The surface this antibody Fv covers is made of a helix, a neighbouring strand and the tip of another helix. It belongs to a DUF503 domain-containing protein from an unclassified Armatimonadota bacterium. Every structure and binding outcome here comes from computation rather than experiment.

Target: MVIGLCTVELHLLESFSLKDKRRVLQSLMMRIRNRYNVSVTEVDHQNDWTRATVGIACVCTTSRLATQTLNHIINLIEHEPRVMIEDCSVEML

Starting antibody: VH: QVQLQQSGPEVVKPGASVKMSCKASGYTYDFPDNHWVRQKPGQGLDWIGYIIMVLGLTDYDEKFKGKATLTSDTSTSTAYMELSSLRSEDTAVYYCARRFYIKETDEERAYWGQGTLVTVSS VL: DIVMTQSPDSLAVSLGERVTMNCKSSQSLFNEDIDKELLAWYQQKPGQSPKLLIYWASRRASGVPDRFSGSGSGTDFTLTISSVQAEDVAVYYCQQYDLTSTFGGGTKLEIK

Predicted complex (target, then binder):
Amino acid sequence: MVIGLCTVELHLLESFSLKDKRRVLQSLMMRIRNRYNVSVTEVDHQNDWTRATVGIACVCTTSRLATQTLNHIINLIEHEPRVMIEDCSVEML
Amino acid sequence: QVQLQQSGPEVVKPGASVKMSCKASGYTYDFPDNHWVRQKPGQGLDWIGYIIMVLGLTDYDEKFKGKATLTSDTSTSTAYMELSSLRSEDTAVYYCARRFYIKETDEERAYWGQGTLVTVSS
Amino acid sequence: DIVMTQSPDSLAVSLGERVTMNCKSSQSLFNEDIDKELLAWYQQKPGQSPKLLIYWASRRASGVPDRFSGSGSGTDFTLTISSVQAEDVAVYYCQQYDLTSTFGGGTKLEIK
């Protein structure tokens, strides 16, 4: 059993209010939850209009599956036009 | 302007290991994937595996598990592949390639090294 | 695992002719996360590294002449060269590239 943990630092490209940010993040996180069996939530900068730290965790049978899952999710986020990835880290537990 | 420079050719005997390198120069993106591809003489392209440079995460085609080991040094933008227990059928050109997504223009780019010839002869 | 099948294995045409070659995958290559077909076409000339021609099934890579076009979706894909030039003599490979990758066997193009 492996736990894949990914921490993603995001910049919101066209956010003019906390409401705008929450709309974008909820949409993004919902897409991730609908397609992957993971836990995903905002873990820092909750009150910043233009930044978010998102945590993503998967429980997988192998490190290979965790890697594939997280890499797919990172790619999904990379192609979301309303955000920019500013930093990303992965840890296997 | 991104260039991938691979290490020079290797001639080795059966049973040996080799470690080759692939260094990027020019502009690079924060999350490059480095892929390795084998091409035996007169044959097609055979994907070996990838490494996500910044994260160190790897995946391999099943037939290369235990044969190839991928590592990286992000400070020098260099990816490495070690091939172990070489046999004559491992004689091939080994390419590295990196693929980039450019969000600003919604485009992909792919860059390939010049290839490293590995010759395994008895 | 995904199997990529190209046809024909080789073809020879006269300069200026229209050429099509086909690539079939054992699974759909449509990626719902990004709404793209993760199918690429590469050109490889003797003694050279592969060169990306087409990505996302139909998007021409930067610097690739307009005579190259890609089409198809799901499992069936086509590369077309509208008017073959002498410098187009090469082997053409299709590639599935959703994280891992699989290349087709190639189609060799020659000039009569």
């Amino acid at each position: 059993m492996v736990i894949g943990l990914c921490t993603v630092e995001l910049h919101l490209l066209e956010s003019f209010s906390l409401k705008d940010k929450r709309r974008v993040l909820q949409s993004l996180m919902m897409r991730i939850r609908n397609r992957y069996n993971v836990s995903v939530t905002e873990v820092d900068h909750q009150n910043d209009w233009t930044r978010a730290t998102v945590g993503i965790a998967c429980v997988c049978t192998t490190s290979r599956l965790a890697t594939q899952t997280l890499n797919h999710i990172i790619n999904l986020i990379e192609h979301e036009p309303r955000v920019m990835i500013e930093d990303c880290s992965v840890e296997m537990l | 302007q991104v260039q991938l420079q691979q290490s020079g050719p290797e001639v080795v005997k059966p049973g040996a290991s080799v470690k080759m390198s692939c260094k990027a120069s020019g502009y690079t993106y924060d999350f490059p994937d480095n892929h390795w591809v084998r091409q035996k003489p007169g044959q097609g392209l055979d994907w070996i595996g990838y490494i996500i440079m910044v994260l160190g995460l790897t995946d391999y085609d099943e037939k290369f598990k235990g044969k190839a080991t991928l590592t990286s040094d992000t400070s020098t933008s260099t990816a490495y592949m070690e091939l172990s227990s070489l046999r004559s059928e491992d004689t091939a050109v080994y390419y590295c390639a990196r693929r980039f997504y450019i969000k600003e223009t919604d485009e992909e780019r792919a860059y390939w090294g010049q290839g490293t010839l590995v010759t395994v002869s008895s | 695992d995904i199997v990529m099948t190209q046809s024909p294995d080789s073809l020879a045409v006269s300069l200026g002719e229209r050429v099509t070659m086909n690539c079939k995958s054992s699974q759909s290559l449509f990626n719902e996360d990004i709404d793209k077909e993760l199918l690429a076409w590469y050109q490889q000339k003797p003694g050279q590294s592969p060169k990306l021609l087409i990505y996302w099934a139909s998007r021409r890579a930067s610097g690739v002449p307009d005579r190259f076009s890609g089409s198809g979706s799901g499992t069936d894909f086509t590369l077309t060269i509208s008017s073959v030039q002498a410098e187009d003599v090469a082997v053409y490979y299709c590639q599935q590239y959703d994280l891992t990758s699989t290349f087709g066997g190639g189609t060799k193009l020659e000039i009569k």

Numbering runs sequentially along each chain, and antibody positions are marked heavy-chain or light-chain. The target's main helix presents R64 through H79, the strand runs from V83 to M92, and R35 and Y36 mark the other helix's end. Each design is compared with its parent, the best so far, which stays in place until something beats it.

What does light-chain T100I do? The threonine, in CDR-L3, has no steady contact with the target. Computed binding stays about level. Isoleucine only grazes the target's R64 and Q68, probably too lightly to matter.

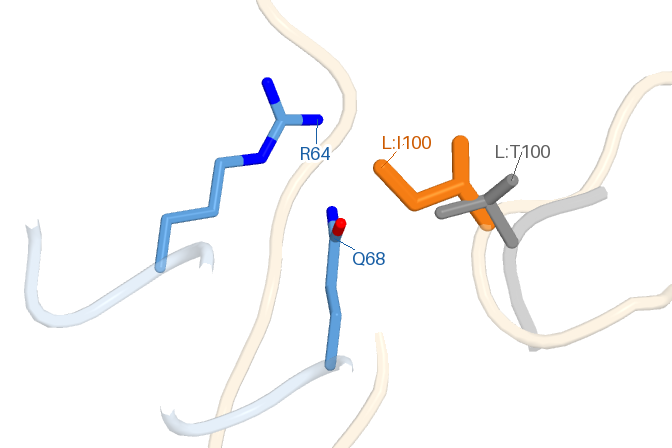
Light-chain T100I near target R64 and Q68, with the old side chain gray, the new one orange and target residues blue. Only one of the repeated predictions is pictured each time, with dashes for its possible hydrogen bonds; the text follows the consensus of the predictions, so the two can differ.

How does heavy-chain I52L+D59Y fare? In CDR-H2, I52 rests on the target's N71, while D59 forms a salt bridge with R64 and a hydrogen bond with Q68. The modelled interaction gets much weaker. No reliable pose emerges. Tyrosine cannot pair charges with R64, a plausible cause, though the leucine may contribute.

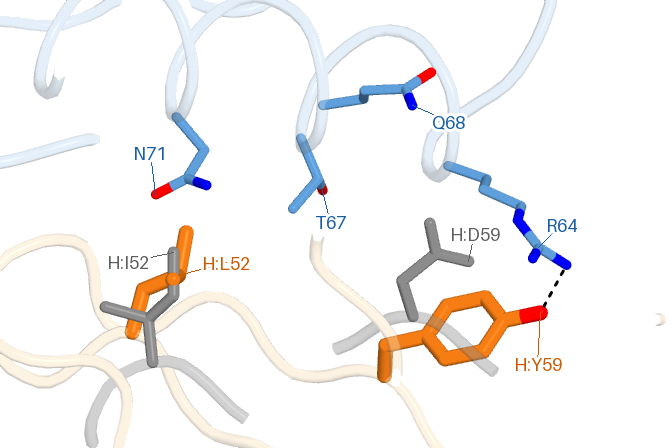
Heavy-chain I52L+D59Y with target R64, T67, Q68 and N71.

What about heavy-chain L55I? This CDR-H2 leucine lies against the target strand at C88, S89 and V90. The design ties with its parent in silico. Isoleucine keeps C88 and V90 and lets go of S89, suggesting that either aliphatic shape serves.

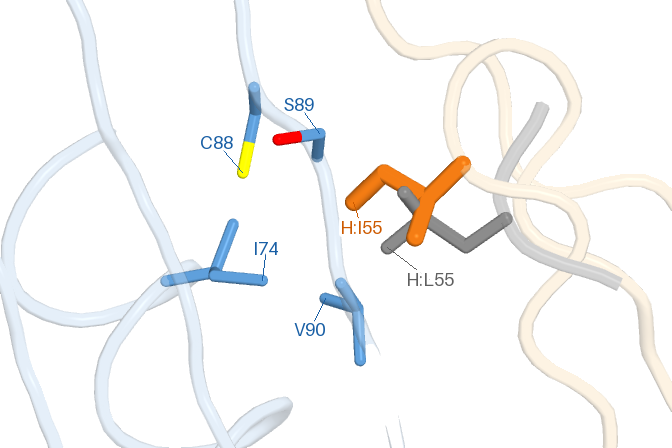
Heavy-chain L55I with target I74, C88, S89 and V90.

What happens with heavy-chain D30G+A110V? Neither D30 in CDR-H1 nor A110 in CDR-H3 touches the target consistently. Computed binding goes up, and this becomes the parent. The glycine just brushes the target's E78, and the valine still has no steady contact. Removing a negative charge near E78 may help, as might altered loop shape, but neither mutation is tested alone.

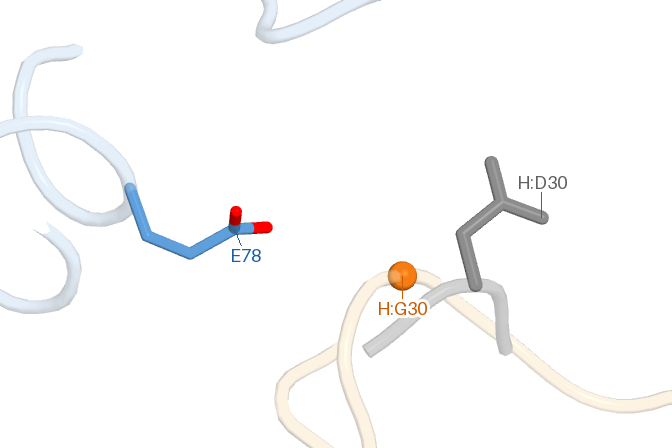
Heavy-chain D30G beside target E78.

Does heavy-chain T58I change anything? The CDR-H2 threonine makes only glancing contact with the target's T67. The modelled interaction gets stronger, so the mutation is carried forward. Isoleucine is just as peripheral, but other heavy-chain residues gain contacts: L55 with the target's I74, L57 with N71, and E62 through a salt bridge with R64. The effect may be indirect, through how the loop sits.

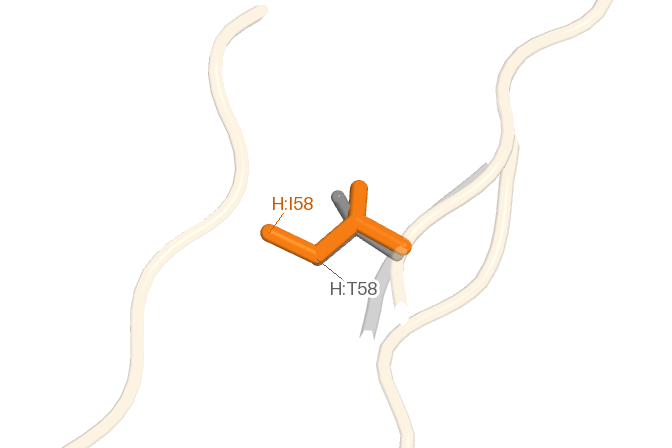
Heavy-chain T58I, with no target residue close enough to draw.

Where does heavy-chain Y101V + light-chain L99T lead? The CDR-H3 tyrosine covers the target's E78 and H79, and the CDR-L3 leucine sits against Q68, N71 and H72. The pair underperforms badly in silico. Valine no longer reaches E78, and threonine no longer reaches Q68. Despite a new hydrogen bond from heavy-chain E108 to H79, the smaller side chains probably leave too much helix uncovered.

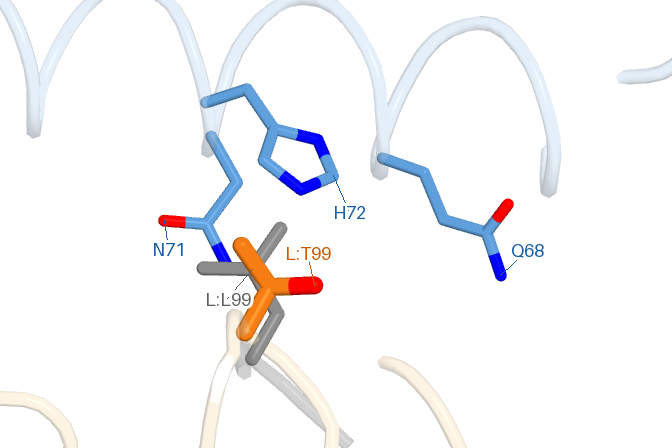
Light-chain L99T with target Q68, N71 and H72.

How does the target take heavy-chain L57H + light-chain D33I? The CDR-H2 leucine packs against its T67, N71 and V90. The CDR-L1 aspartate forms a salt bridge with R35, hydrogen-bonds to Y36 and touches L76. Computed binding drops sharply. The pose becomes too uncertain to read, but either a lost charge pair or a polar ring in a leucine's place could be responsible.

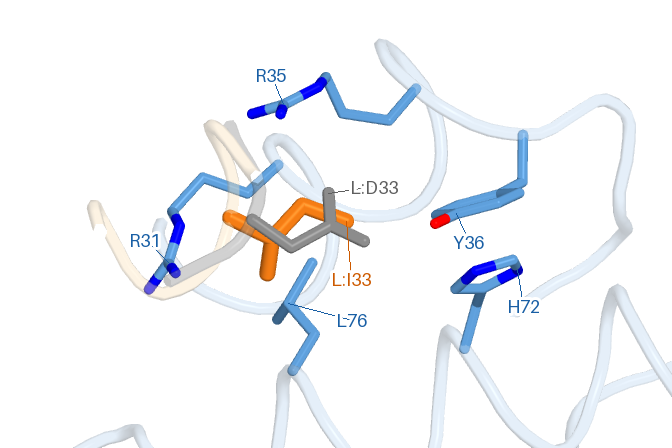
Light-chain D33I, laid onto the parent's pose, with target R31, R35, Y36, H72 and L76.

What comes of heavy-chain I58M+Y101D? I58 skims the target's T67, and Y101 lies over E78 and H79. The result is a far weaker modelled interaction, with no dependable pose. Aspartate would remove the ring and put a negative charge near E78, which seems unfavorable, although methionine's share is unknown.

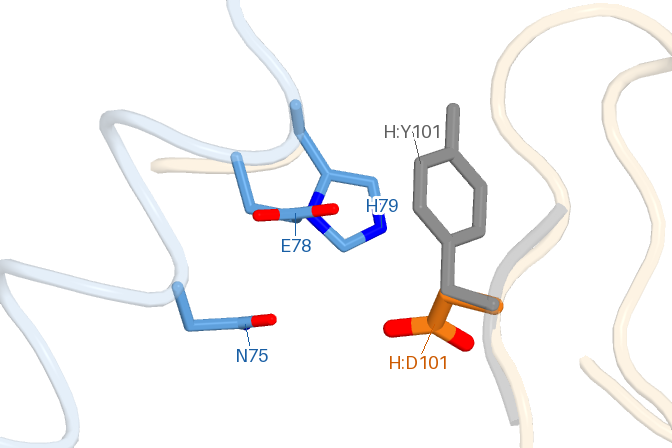
Heavy-chain Y101D, laid onto the parent's pose, with target N75, E78 and H79.

What follows from heavy-chain D59E + light-chain I34Q? The aspartate engages the target's R64 and Q68, and the CDR-L1 isoleucine leans on H79. Computed binding goes down steeply. Yet glutamate keeps the salt bridge and hydrogen bond, and glutamine still touches H79. Elsewhere, heavy-chain L55 loses the target's I74 and heavy-chain K103 loses P81. The longer acid may shift the fit, but the contacts do not clearly explain so large a drop.

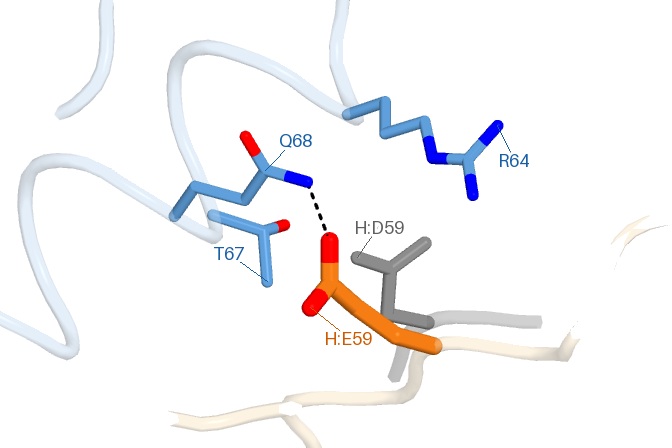
Heavy-chain D59E with target R64, T67 and Q68.

And heavy-chain L55F? The leucine now nestles among the target's I74, C88 and V90. This design underperforms its parent in silico. Phenylalanine touches the same residues, but heavy-chain F31 loses C88 and heavy-chain E62 loses its salt bridge. Since isoleucine was tolerated earlier, the ring may simply be too bulky.

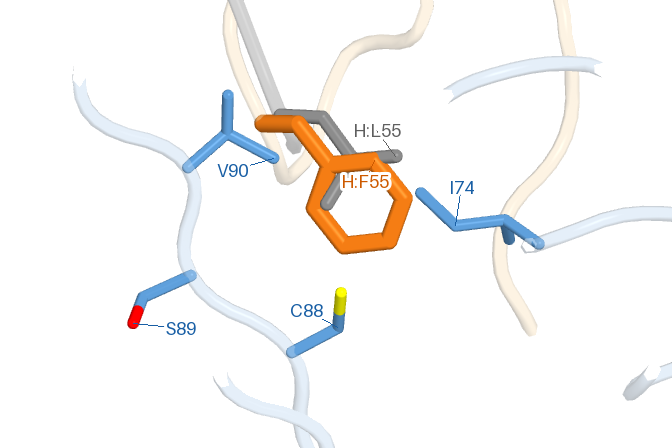
Heavy-chain L55F with target I74, C88, S89 and V90.

How does light-chain N31M+L99T compare? N31, in CDR-L1, is at the edge of the target's H72, while L99 spans Q68, N71 and H72. The modelled interaction weakens. Methionine packs against H72, but threonine again misses Q68, and heavy-chain L55 and L57 lose I74 and N71 respectively. Both designs containing L99T fall behind, which casts suspicion on it without isolating it.

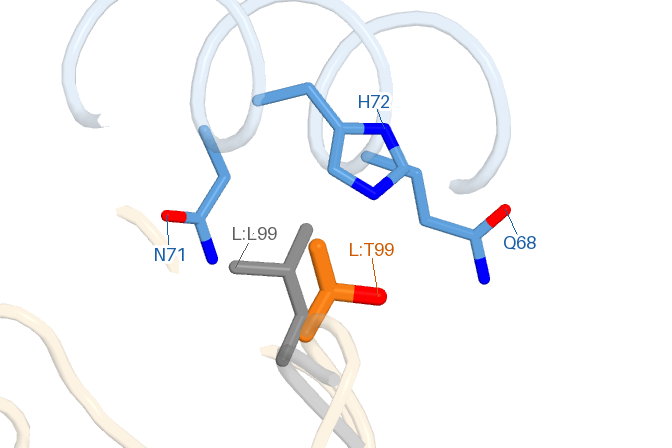
Light-chain L99T with target Q68, N71 and H72.

What is the effect of light-chain D98Q+L99I? D98 hydrogen-bonds to the target's H72, next to the leucine's patch of helix. Computed binding hardly moves. Glutamine gives up the hydrogen bond, while isoleucine holds Q68 and H72 and heavy-chain I52 packs against N71. That hydrogen bond seems dispensable here, and isoleucine may preserve nonpolar coverage that threonine cannot.

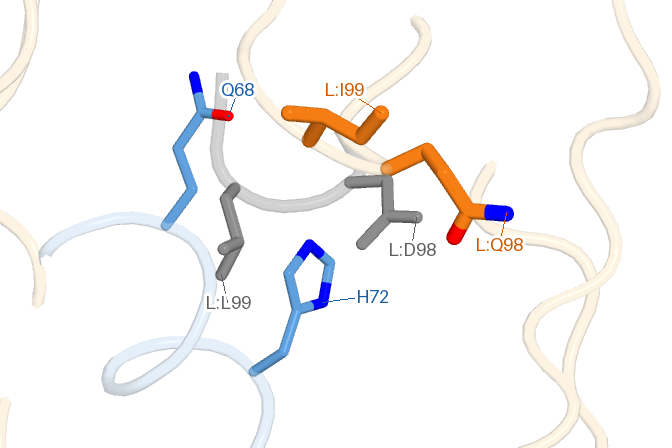
Light-chain D98Q+L99I with target Q68 and H72, the parent laid onto the new pose.

What does light-chain E32S bring? This CDR-L1 glutamate hydrogen-bonds to the target's R35 through its backbone. The modelled interaction is essentially unchanged. Serine makes the same bond, as expected when the side chain is not involved. The salt bridge from heavy-chain E62 also disappears, so it probably counts for little.

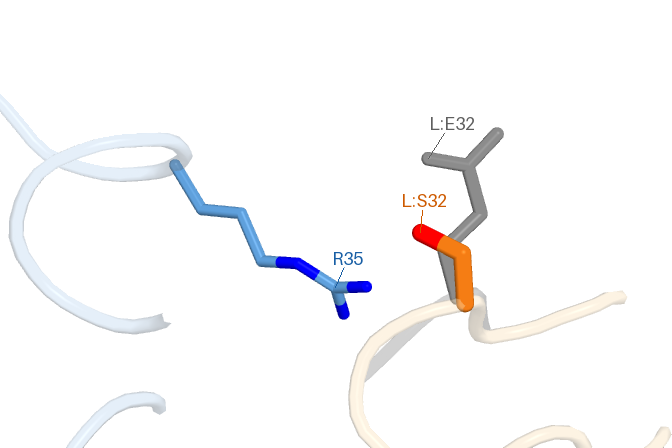
Light-chain E32S beside target R35.

How does heavy-chain L57V + light-chain N31L turn out? The leucine bridges helix and strand at the target's T67, N71 and V90, and the asparagine grazes H72. In silico, the design underperforms by a wide margin. Valine loses N71, the new leucine only brushes N75, and heavy-chain D59 loses its hydrogen bond to Q68. Valine may be too short, though the other mutation clouds that reading.

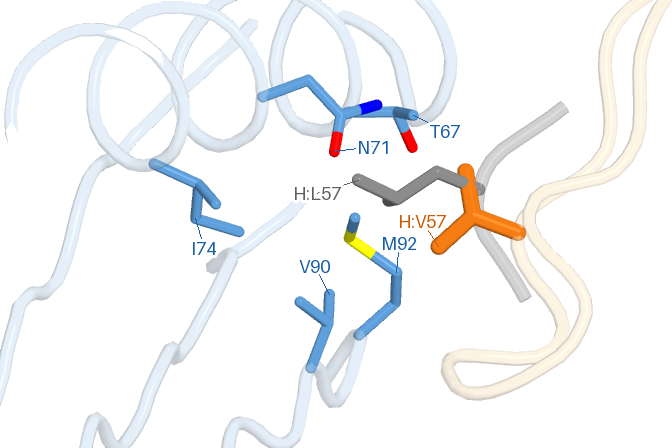
Heavy-chain L57V with target T67, N71, I74, V90 and M92.

What happens under heavy-chain F31Y+I52R? The CDR-H1 phenylalanine packs against the target's I85 and C88, and I52 in this parent scarcely reaches N71. Computed binding rises, making this the new parent. Tyrosine stays on C88 and hydrogen-bonds to its backbone. Arginine hydrogen-bonds to N71 and N75 and forms a salt bridge with E78. Both appear to satisfy polar groups that the old side chains could not, so the credit cannot be divided.

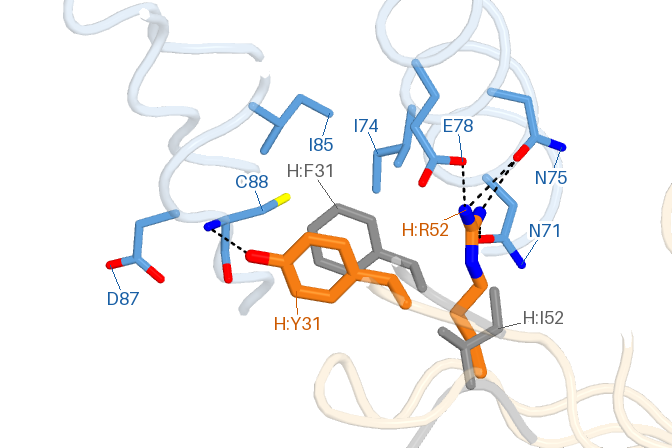
Heavy-chain F31Y+I52R with target N71, N75, E78, I85 and C88.

What about heavy-chain Y31W + light-chain D33Y? The tyrosine bonds to the target's C88 backbone, and the aspartate holds R35 and Y36. The modelled interaction gets weaker. Tryptophan spreads over E78, I85, D87 and C88, and its backbone bonds to E78, but the C88 hydrogen bond is gone. The light-chain tyrosine merely rests on R35. Broader packing apparently does not repay the lost polar pairings.

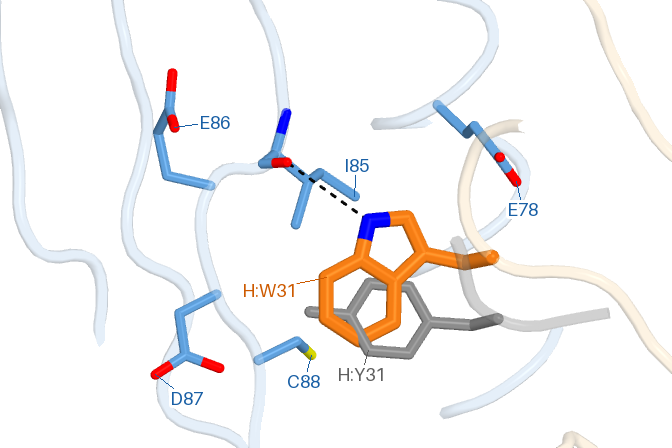
Heavy-chain Y31W with target E78, I85, E86, D87 and C88.

Where does heavy-chain L57I+Y101R land? L57 contacts the target's T67, N71 and V90, and Y101 contacts E78 and H79. Computed binding falls a long way. Isoleucine retains only N71, arginine retains only H79, and heavy-chain Y31 comes away from C88. Arginine forms no salt bridge with E78, hinting that ring shape matters more than charge at that position, though isoleucine may share the blame.

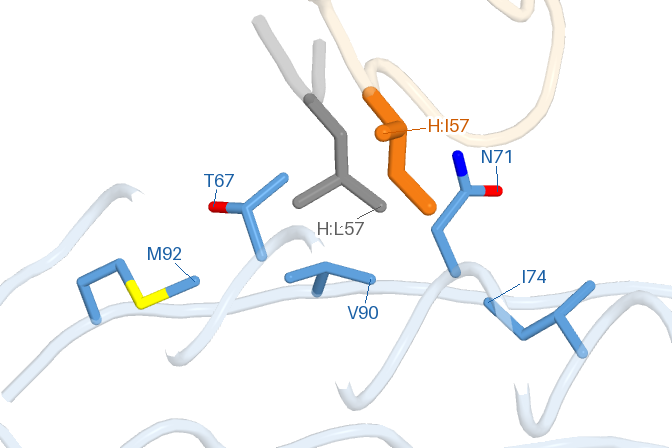
Heavy-chain L57I with target T67, N71, I74, V90 and M92.

How does heavy-chain L57R + light-chain I34V perform? The leucine sits between the target's helix and strand, and the isoleucine touches H79. The design heavily underperforms in silico. Arginine still reaches T67, N71 and V90, and valine still meets H79, so the contacts do not explain it. Burying a charge beside V90 is one possible cost.

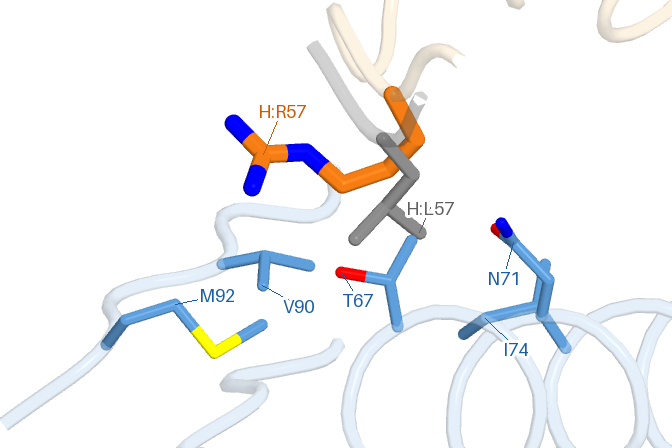
Heavy-chain L57R with target T67, N71, I74, V90 and M92.

The best design overall carries heavy-chain D30G+F31Y+I52R+T58I+A110V and the original light chain. Its modelled interaction is much stronger than the starting antibody's, and its pose is predicted with confidence.

Final antibody: VH: QVQLQQSGPEVVKPGASVKMSCKASGYTYGYPDNHWVRQKPGQGLDWIGYIRMVLGLIDYDEKFKGKATLTSDTSTSTAYMELSSLRSEDTAVYYCARRFYIKETDEERVYWGQGTLVTVSS VL: DIVMTQSPDSLAVSLGERVTMNCKSSQSLFNEDIDKELLAWYQQKPGQSPKLLIYWASRRASGVPDRFSGSGSGTDFTLTISSVQAEDVAVYYCQQYDLTSTFGGGTKLEIK

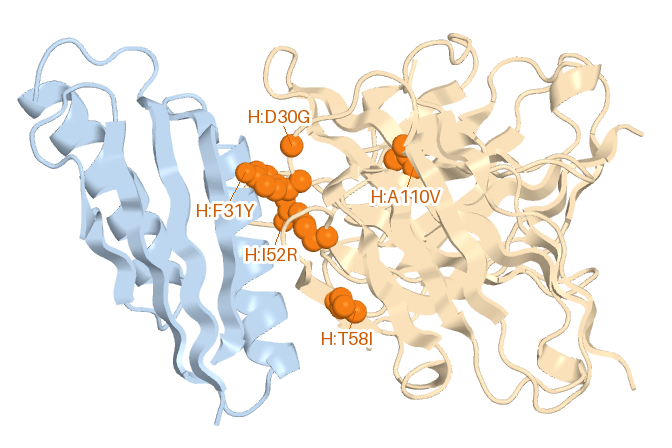
The final complex, with the target pale blue, the antibody pale orange and side chains that differ from the start as orange spheres.

For this target, the predictions favor aliphatic side chains where helix meets strand: leucine or isoleucine at heavy-chain 55, near the target's I74 and C88, and leucine at heavy-chain 57, against T67, N71 and V90. Along the helix, they favor tyrosine at heavy-chain 101 and leucine or isoleucine at light-chain 99.

Around this packing, they favor matched polar partners. Aspartates at heavy-chain 59 and light-chain 33 meet the target's R64 and R35. Heavy-chain R52 reaches N71, N75 and E78, and heavy-chain Y31 finds the C88 backbone. Heavy-chain Y50 and K103 also hydrogen-bond to the target, but are never varied. At the margins, the preferred design has isoleucine at heavy-chain 58 and, as a pair, glycine at 30 and valine at 110.

The predictions argue against phenylalanine at heavy-chain 55. More tentatively, since the evidence comes from paired mutations, they argue against replacing either aspartate, heavy-chain L57 or Y101, or light-chain I34, and against threonine at light-chain 99.